Nanobody swaps against UPF0102 protein BCF55_1764

Target, UPF0102 protein BCF55_1764 from Aquificaceae: MRRGSEYEEIAARYLENLGYLILAKNYHCGSGEIDIVALEGKELVFVEVKGGRDTEFGHPAERFNAKKLTRMLSCVFRFMEERSLDMPFRIDLLVVLEGRIEHYKNLGYY

Starting nanobody, numbered sequentially along its chain: QVQLVESGGGLVQTGDSLRLSCAASGRTDRIIAMGWFRQAPGKERELVAAILWNGGSAYYADFAKGRFTISRDNAKNMLYLRMSSLKPEDTAVYYCAAIAYIRRPGRPSGRMYWGQGTQVTVSS

Here is the predicted structure of the unmutated complex.
């Protein structure tokens, strides 16, 4: 059985292999959390990582309820303010499955 | 593309309540979330509360839980912070902030916007 930190390491390597720069892992902001913060070119990417049980996955938007999104965005506010960042960003979901990764970009706009 | 203007600050006594307002203008149709930060003299700016713009979920810093309430009025493009049981430690400049998407070819991106702040002073 894989733990969440193992999925996060797999996701981080995937992003690095695509040319992303990993800026932080397991960033906490009070009761909220961001699994990976990365840079793709000039855009910040805040990443949620999930490990897969195929029968439990639905549409990507269904994995991102309002409560979770609010907690992530509060961490985005804090991360960017702490580092005086003024740049574009997005929120992605990476689903780590046996033998592959599903990468869903730009969640939170639905 | 989004402009934010805070109001409602002032001088109050320990134990008082105060409501801050933030008026959003410009491309407000693109706002995803809003929040309040504060900065006391000689301190780093800190998050007070945040709220999803098209949803009910709110986040509060530990010092704000039970005393502060964040809310919004989407029809008026207003964000509020009701602060109660105010203490001298709450003295700070309070800033409104927003996360809004910006249009890019093929993909939107989020961007952060800030107001200029409103002073709250709580006397002992």
């Amino acid at each position: 059985m894989r733990r969440g930190s193992e999925y996060e390491e797999i996701a981080a390597r995937y992003l690095e292999n695509l040319g992303y720069l990993i800026l932080a892992k397991n960033y906490h902001c009070g009761s909220g959390e961001i699994d990976i913060v990365a840079l793709e070119g000039k855009e910040l990417v805040f990443v949620e990582v999930k490990g897969g049980r195929d029968t439990e996955f639905g549409h990507p938007a269904e994995r991102f309820n309002a409560k979770k999104l609010t907690r992530m965005l509060s961490c985005v506010f804090r991360f960017m303010e702490e580092r005086s960042l003024d740049m574009p960003f997005r929120i992605d979901l990476l689903v780590v499955l046996e033998g592959r990764i599903e990468h869903y970009k730009n969640l939170g706009y639905y | 593309q989004v402009q934010l203007v805070e109001s409602g600050g002032g001088l109050v006594q320990t134990g008082d309540s105060l409501r801050l307002s933030c008026a959003a203008s410009g491309r407000t149709d693109r706002i995803i979330a809003m929040g309040w930060f504060r900065q006391a003299p000689g301190k780093e700016r800190e998050l007070v509360a945040a709220i999803l713009w098209n949803g009910g979920s709110a986040y509060y810093a530990d010092f704000a839980k039970g005393r502060f309430t964040i809310s919004r009025d989407n029809a008026k493009n207003m964000l509020y912070l009701r602060m109660s049981s105010l203490k001298p430690e709450d003295t700070a400049v309070y800033y409104c902030a927003a996360i809004a998407y910006i249009r890019r070819p093929g993909r939107p991106s989020g961007r952060m916007y800030w107001g200029q702040g409103t002073q709250v002073t709580v006397s002992s």

Every structure and binding effect described here is computed, not measured.

Step 1. In our computational screen, Y101R is predicted to strengthen binding. In the binder's CDR3, the new arginine lies against target Tyr109, as the tyrosine did. Elsewhere, binder Leu47 and Arg107 pick up target Arg78 and Asn106, while binder Ser109 leaves target Pro88. Arginine can pair favorably with an aromatic ring, but the contacts do not establish that as the cause. This variant becomes the current lead.

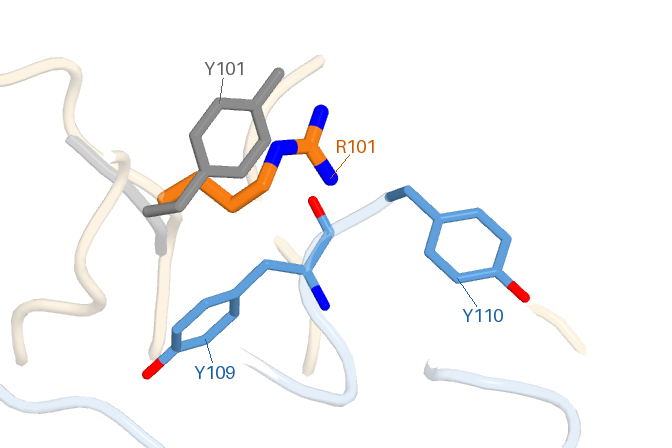
Y101R beside target Tyr109 and Tyr110, with the old side chain in gray, the new one in orange and target residues in blue. Throughout, dashed lines are the polar contacts of just the one model drawn; the text counts only contacts that most of the models share.

Step 2. The I32Q + S57G + R104Y + R111H variant loses predicted affinity. In CDR1, Gln32 trades packing on target Tyr109 for a hydrogen bond to its backbone. In CDR2, Gly57 lacks the serine's hydrogen bond to target Thr70. Removing the CDR3 arginines breaks salt bridges from position 104 to target Glu43 and from 111 to target Asp86. These polar losses may add up, and the swaps are dropped.

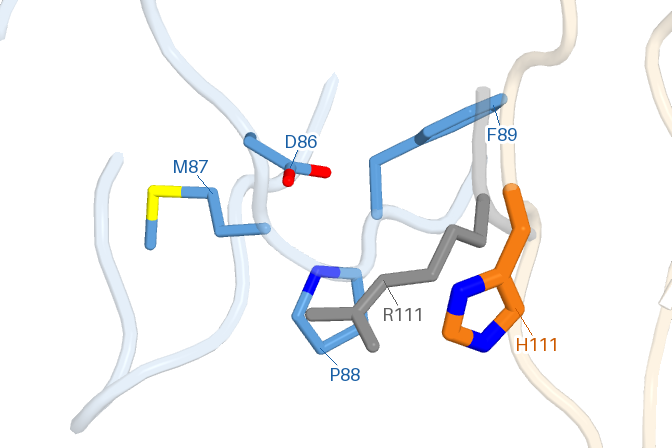
R111H near target Asp86, Met87, Pro88 and Phe89.

Step 3. Here is the prediction for L52G + I99Y + G110N + R111L: binding is sharply down. The binder cannot be placed reliably, so its new contacts are unknown. In the current lead, Leu52 covers target Ala66 and Leu69, Ile99 sits among target Leu73, Val76, Phe77 and Phe89, Gly110 bonds backbone to backbone with target Phe89, and Arg111 pairs with target Asp86. Disturbing all of these at once is probably too much. None of the swaps is kept.

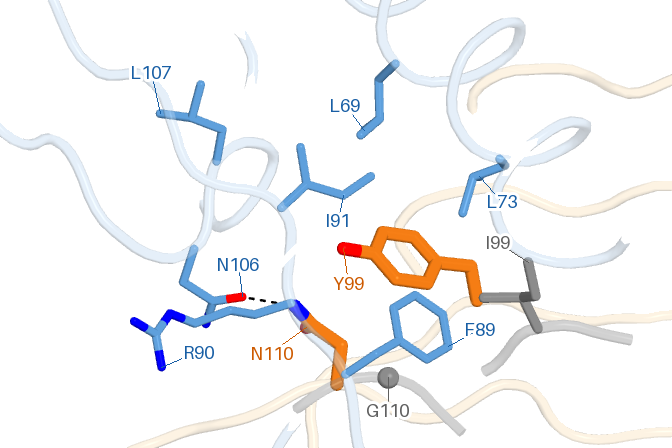
I99Y and G110N with target Leu69, Leu73, Phe89 and Arg90.

Step 4. With Y59N + G110F, the modelled interaction is reinforced. In CDR2, Tyr59 rested on target Ser74, whereas Asn59 hydrogen-bonds to both target Ser31 and Ser74, a small amide meeting small hydroxyls. In CDR3, Phe110 keeps the backbone bond to target Phe89 and adds side-chain packing against it, which glycine cannot offer. Either could help, and both enter the current lead.

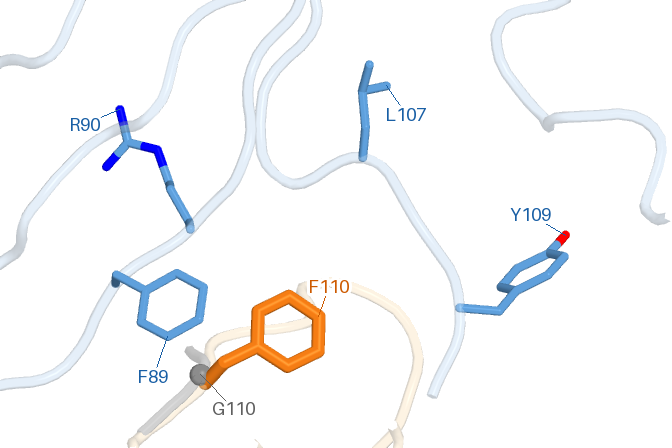
G110F among target Phe89, Arg90, Leu107 and Tyr109.

Step 5. I99V + R101F + P108Y + S109V: a much worse binder by prediction. All the swaps fall in CDR3. Val99 holds target Leu73 but loses Phe77 and Phe89, and Phe101 has no lasting partner where the arginine lay on target Tyr110. Tyr108 shifts its packing from target Asn106 to Leu107 and Gly108. Val109 meets the charged target Glu43 without the serine's hydrogen bond. The loop may simply fit less well overall, and the current lead stands.

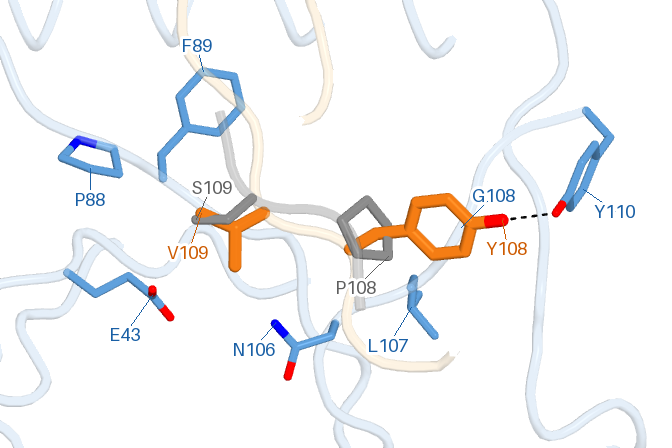
P108Y and S109V near target Glu43, Asn106, Leu107 and Gly108.

Step 6. A50R + L52E binding outlook: likely negative. Both CDR2 positions exchange nonpolar side chains for charged ones. Arg50 leaves target Phe77 for Thr70 and Ser74, hydrogen-bonding to the latter. Glu52 bonds to target Thr70 but gives up Ala66 and Leu69. The new bonds probably fail to repay the lost hydrophobic packing and the cost of drawing charges out of water. The pair is set aside.

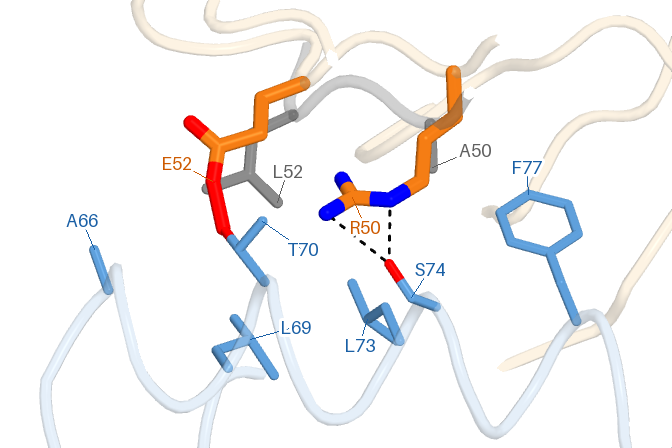
A50R and L52E facing target Ala66, Leu69, Thr70, Ser74 and Phe77.

Step 7. In our computational screen, N59G + I99N is predicted to weaken binding severely. No trustworthy arrangement of the complex emerges. Glycine removes the binder side chain that bonded to target Ser31 and Ser74, and asparagine puts a polar amide where Ile99 met target Leu73, Phe77 and Phe89. Either change could be costly, and neither is carried forward.

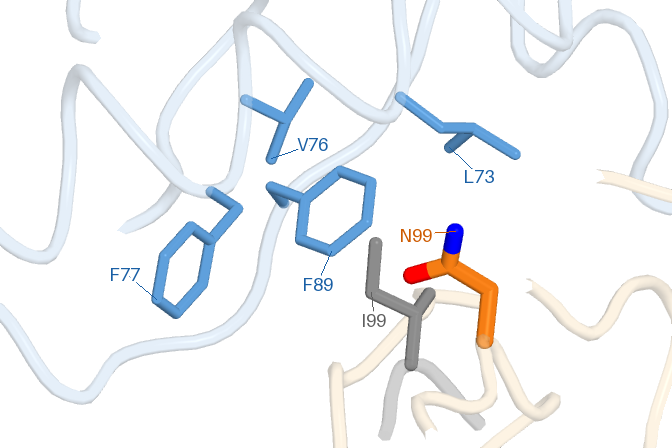
I99N beside target Leu73, Val76, Phe77 and Phe89.

Step 8. The S57N + M112Q variant gains predicted affinity. Asn57 keeps the hydrogen bond to target Thr70 and adds contact with Ala66. In CDR3, Gln112 retains target Met80 but lacks the methionine's reach to Val76 and Phe77. Binder Asn59 also gains a bond to the backbone of target Ser31 and packing on Arg71. A snugger CDR2 might explain the result, though the swaps cannot be separated. Both join the current lead.

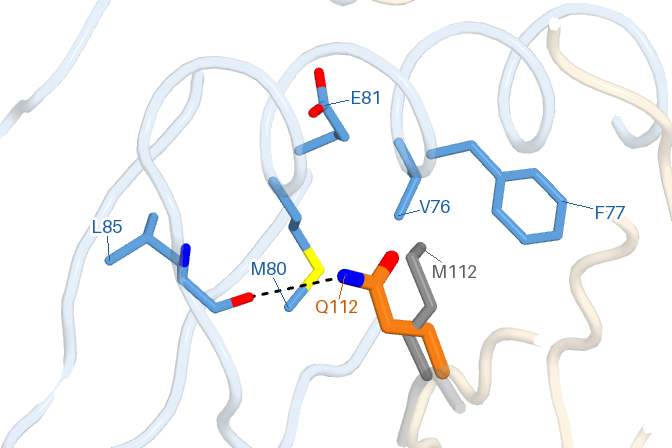
M112Q near target Val76, Phe77, Met80 and Glu81.

Step 9. Here is the prediction for I32Y + R104Y: binding is essentially flat. Binder Ile32 only grazes target Leu73, while Tyr32 settles against it and target Gly108. Tyr104 leans on target Pro88 as the arginine did, and in this background there is no salt bridge there to lose. Binder Leu52 slips off target Thr70, perhaps offsetting the gains. The current lead is unchanged.

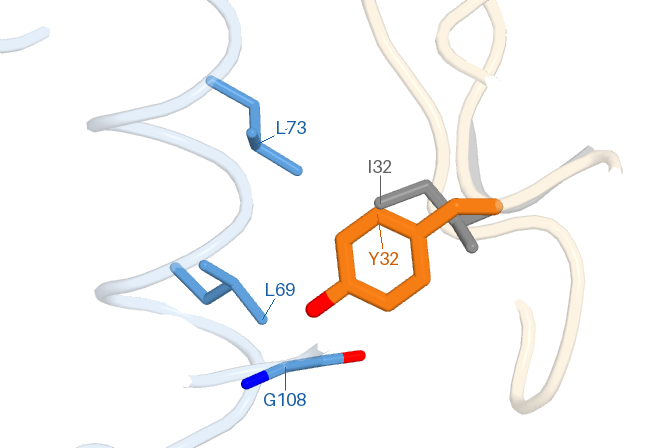
I32Y with target Leu69, Leu73 and Gly108.

Step 10. With I99V + R111K, the modelled interaction is largely undisturbed. Val99 now reaches target Leu73, Phe77 and Phe89, just as isoleucine does, which suggests that valine alone did not cause the drop in step 5. Lys111 loses the arginine's salt bridge to target Asp86 and its packing on Met87 and Pro88, so those contacts appear dispensable here. Neither swap is adopted.

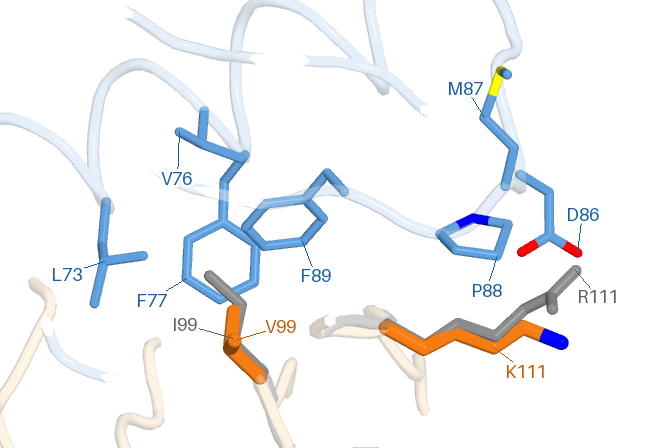
I99V and R111K with target Leu73, Phe77, Asp86 and Phe89.

Step 11. S109R: no real change in predicted binding. Binder Ser109 makes only glancing contacts. Arginine forms a salt bridge with target Glu43 and a hydrogen bond to Asn106, but it also approaches the positive target Arg90. Meanwhile binder Arg107 loses its own bridge to Glu43, and binder Arg101 lets go of target Tyr109. One arginine seems merely to replace another, and the serine stays.

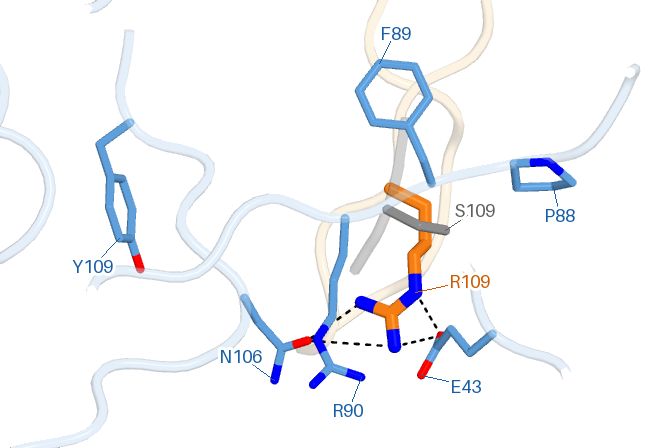
S109R near target Glu43, Arg90 and Asn106.

Step 12. I102F + S109D binding outlook: likely strongly negative. In CDR3, Phe102 still touches target Pro88 but lacks the backbone bond that Ile102 made to target Tyr109. Asp109 brings a negative charge close to target Glu43, and binder Arg111 comes off target Met87. Charge repulsion is a plausible cause, although the phenylalanine may share responsibility. Both swaps are discarded.

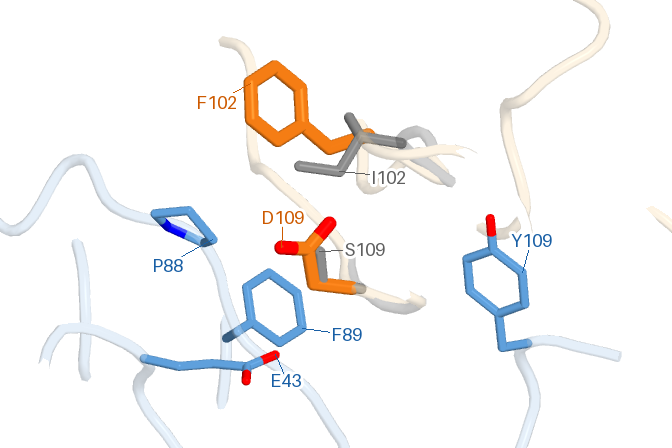
I102F and S109D with target Glu43, Pro88, Phe89 and Tyr109.

Step 13. In our computational screen, Q112P is predicted to weaken binding greatly. Pro112 keeps target Met80 and even adds Phe89. Farther away, however, binder Leu52 loses target Thr70, Asn59 loses the backbone of target Ser31, and Arg101 stops packing on target Tyr109. Unlike methionine or glutamine, proline restricts the backbone and has no amide hydrogen, so it may distort the base of CDR3. Glutamine remains.

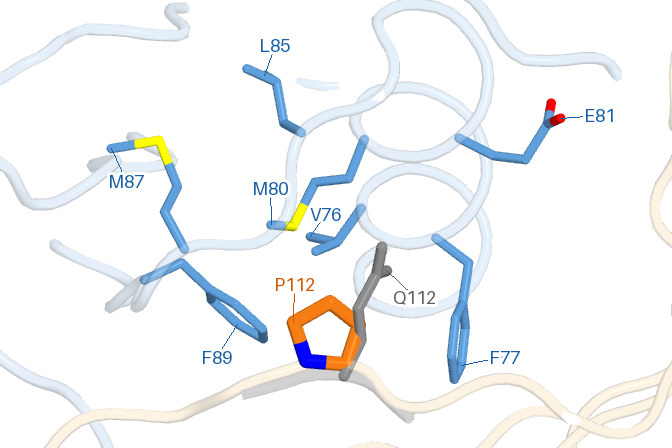
Q112P near target Phe77, Met80 and Phe89.

Step 14. The G35Y + S109H variant loses predicted affinity. At the end of CDR1, Gly35 scarcely meets the target, whereas Tyr35 lies across target Leu73, Ser74 and Phe77 and bonds to the Thr70 backbone. His109 adds a hydrogen bond to target Glu43 and packing on Pro88 and Phe89. Yet binder Leu52 loses target Leu69, and Asn57 loses target Ala66 and Thr70. The bulky ring may prop CDR2 away from the helix. The current lead holds.

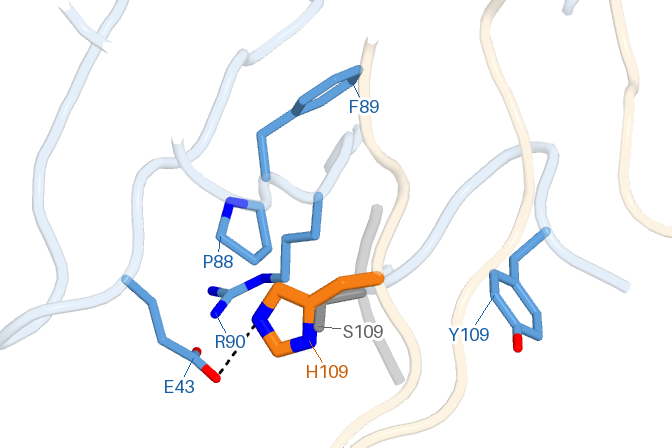
S109H beside target Glu43, Pro88 and Phe89.

Step 15. Here is the prediction for I32Y alone: binding is about level. The tyrosine covers target Leu69, Leu73 and Gly108, which the isoleucine mostly misses. As in step 9, binder Arg101 gains a bond to the target Gly108 backbone while Leu52 loses target Thr70. This position seems to have room for a ring without profiting from it, and isoleucine stays.

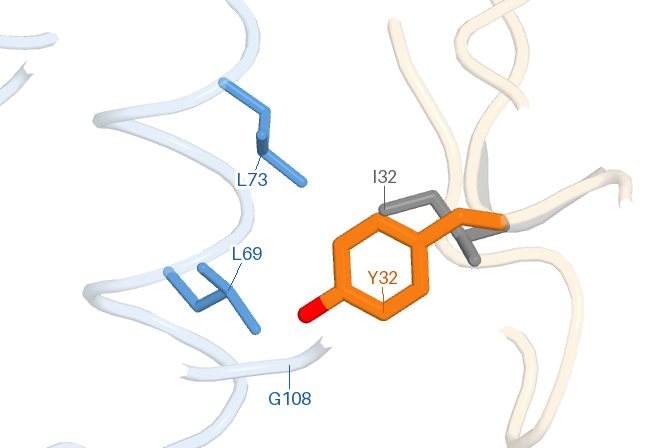
I32Y against target Leu69, Leu73 and Gly108.

Step 16. With N59Y, the modelled interaction is badly undermined. The restored tyrosine packs along target Thr70, Arg71 and Ser74 and keeps the bond to the Ser31 backbone, but the asparagine's bonds to the Ser31 and Ser74 side chains vanish. Binder Arg107 also loses its bridge to target Glu43. This lone reversal suggests that well-placed hydrogen bonds matter more here than bulk, and that asparagine contributed in step 4. Asn59 is retained.

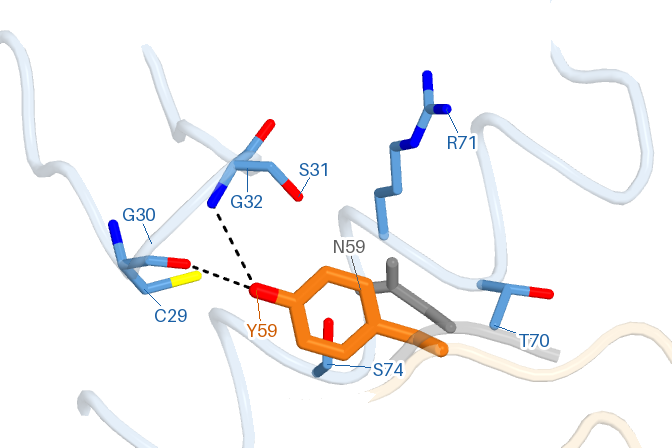
N59Y near target Ser31, Thr70, Arg71 and Ser74.

Step 17. A50V + N57S + A58T + R104Y: a better binder by prediction. Ala50 only brushes the target helix, while Val50 packs against target Ser74 and Phe77. Ser57 keeps the asparagine's contacts with target Ala66 and Thr70, Thr58 stays as peripheral as alanine, and Tyr104 still rests on target Pro88. Binder Ser109 gains a bond to the target Phe89 backbone. Modest nonpolar filling by valine is a plausible contributor, but it is not isolated. All four swaps enter the current lead.

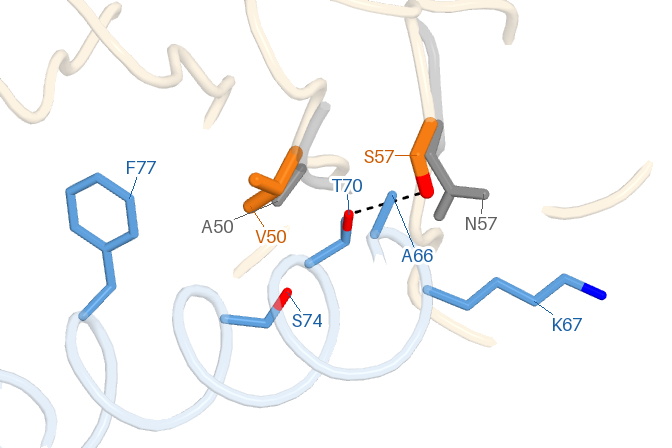
A50V and N57S facing target Ala66, Thr70, Ser74 and Phe77.

Step 18. A98I + P108M binding outlook: likely very negative. In CDR3, Ile98 is as marginal to target Phe77 as alanine was. Pro108 nestled against target Asn106, Tyr109 and Tyr110, but methionine only skims Asn106. Binder Arg101 and Ile102 both lose their bonds to the target Tyr109 backbone. The proline may hold the loop in shape, which would also fit step 5, though neither step tests it alone. The swaps are dropped.

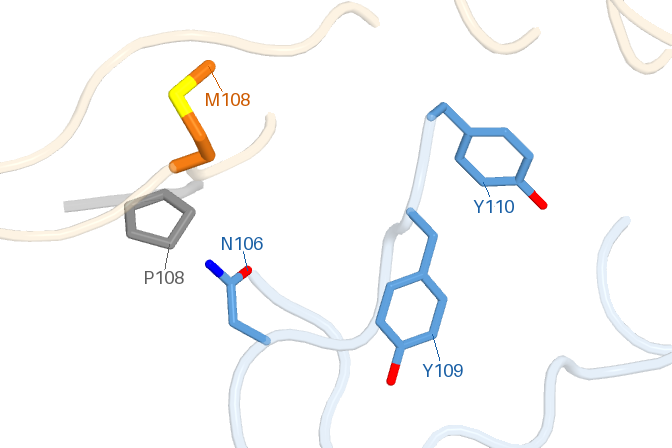
P108M near target Asn106, Tyr109 and Tyr110.

The best design overall comes from step 17. It carries A50V + A58T + Y59N + Y101R + R104Y + G110F + M112Q, with position 57 back to serine. It is predicted to bind far better than the start, and its interface is modelled with confidence.

Final sequence: QVQLVESGGGLVQTGDSLRLSCAASGRTDRIIAMGWFRQAPGKERELVAVILWNGGSTNYADFAKGRFTISRDNAKNMLYLRMSSLKPEDTAVYYCAAIARIRYPGRPSFRQYWGQGTQVTVSS

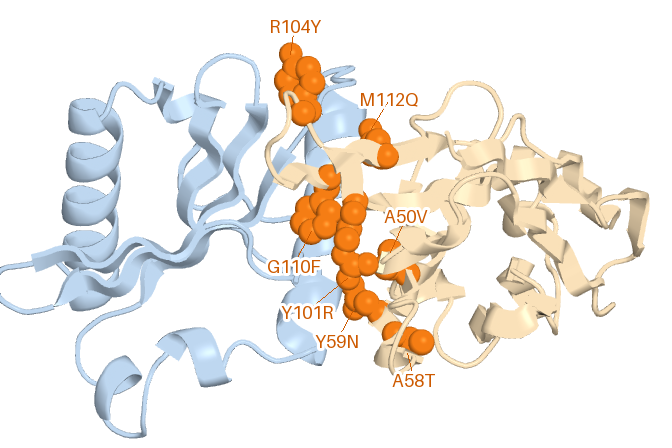
The final complex, with the target in pale blue, the binder in pale orange and side chains that differ from the start as orange spheres.

Against this target, the predictions favor nonpolar side chains of moderate size along the helical face. Binder Val50 and Leu52 cover the stretch from target Ala66 to Phe77, and Ile99, or possibly valine, sits among target Leu73, Phe77 and Phe89. Framework Phe37 and Trp114 also meet target Phe77, and Arg45 pairs with target Glu81, though these were never varied. The neighboring hydroxyls suit small polar partners: most clearly binder Asn59 for target Ser31 and Ser74, and also serine or asparagine at 57 for target Thr70.

In CDR3, the predictions favor Arg101 against target Tyr109, and the best design pairs it with Phe110 on target Phe89, Pro108 beside the target's C-terminal loop and Gln112 on target Met80. Binder Arg107 and Arg111 meet target Glu43 and Asp86, although another arginine at 109 adds nothing and the Asp86 bridge looks optional.

The clearest things to avoid in the binder are tyrosine at 59 and proline at 112. On evidence from combined swaps, the predictions also disfavor charges at 50 and 52, a large ring at 35, asparagine or tyrosine at 99, replacement of Pro108, and an acid at 109 next to target Glu43. Extra local contacts bring no predicted gain when the rest of the interface loosens to make room for them.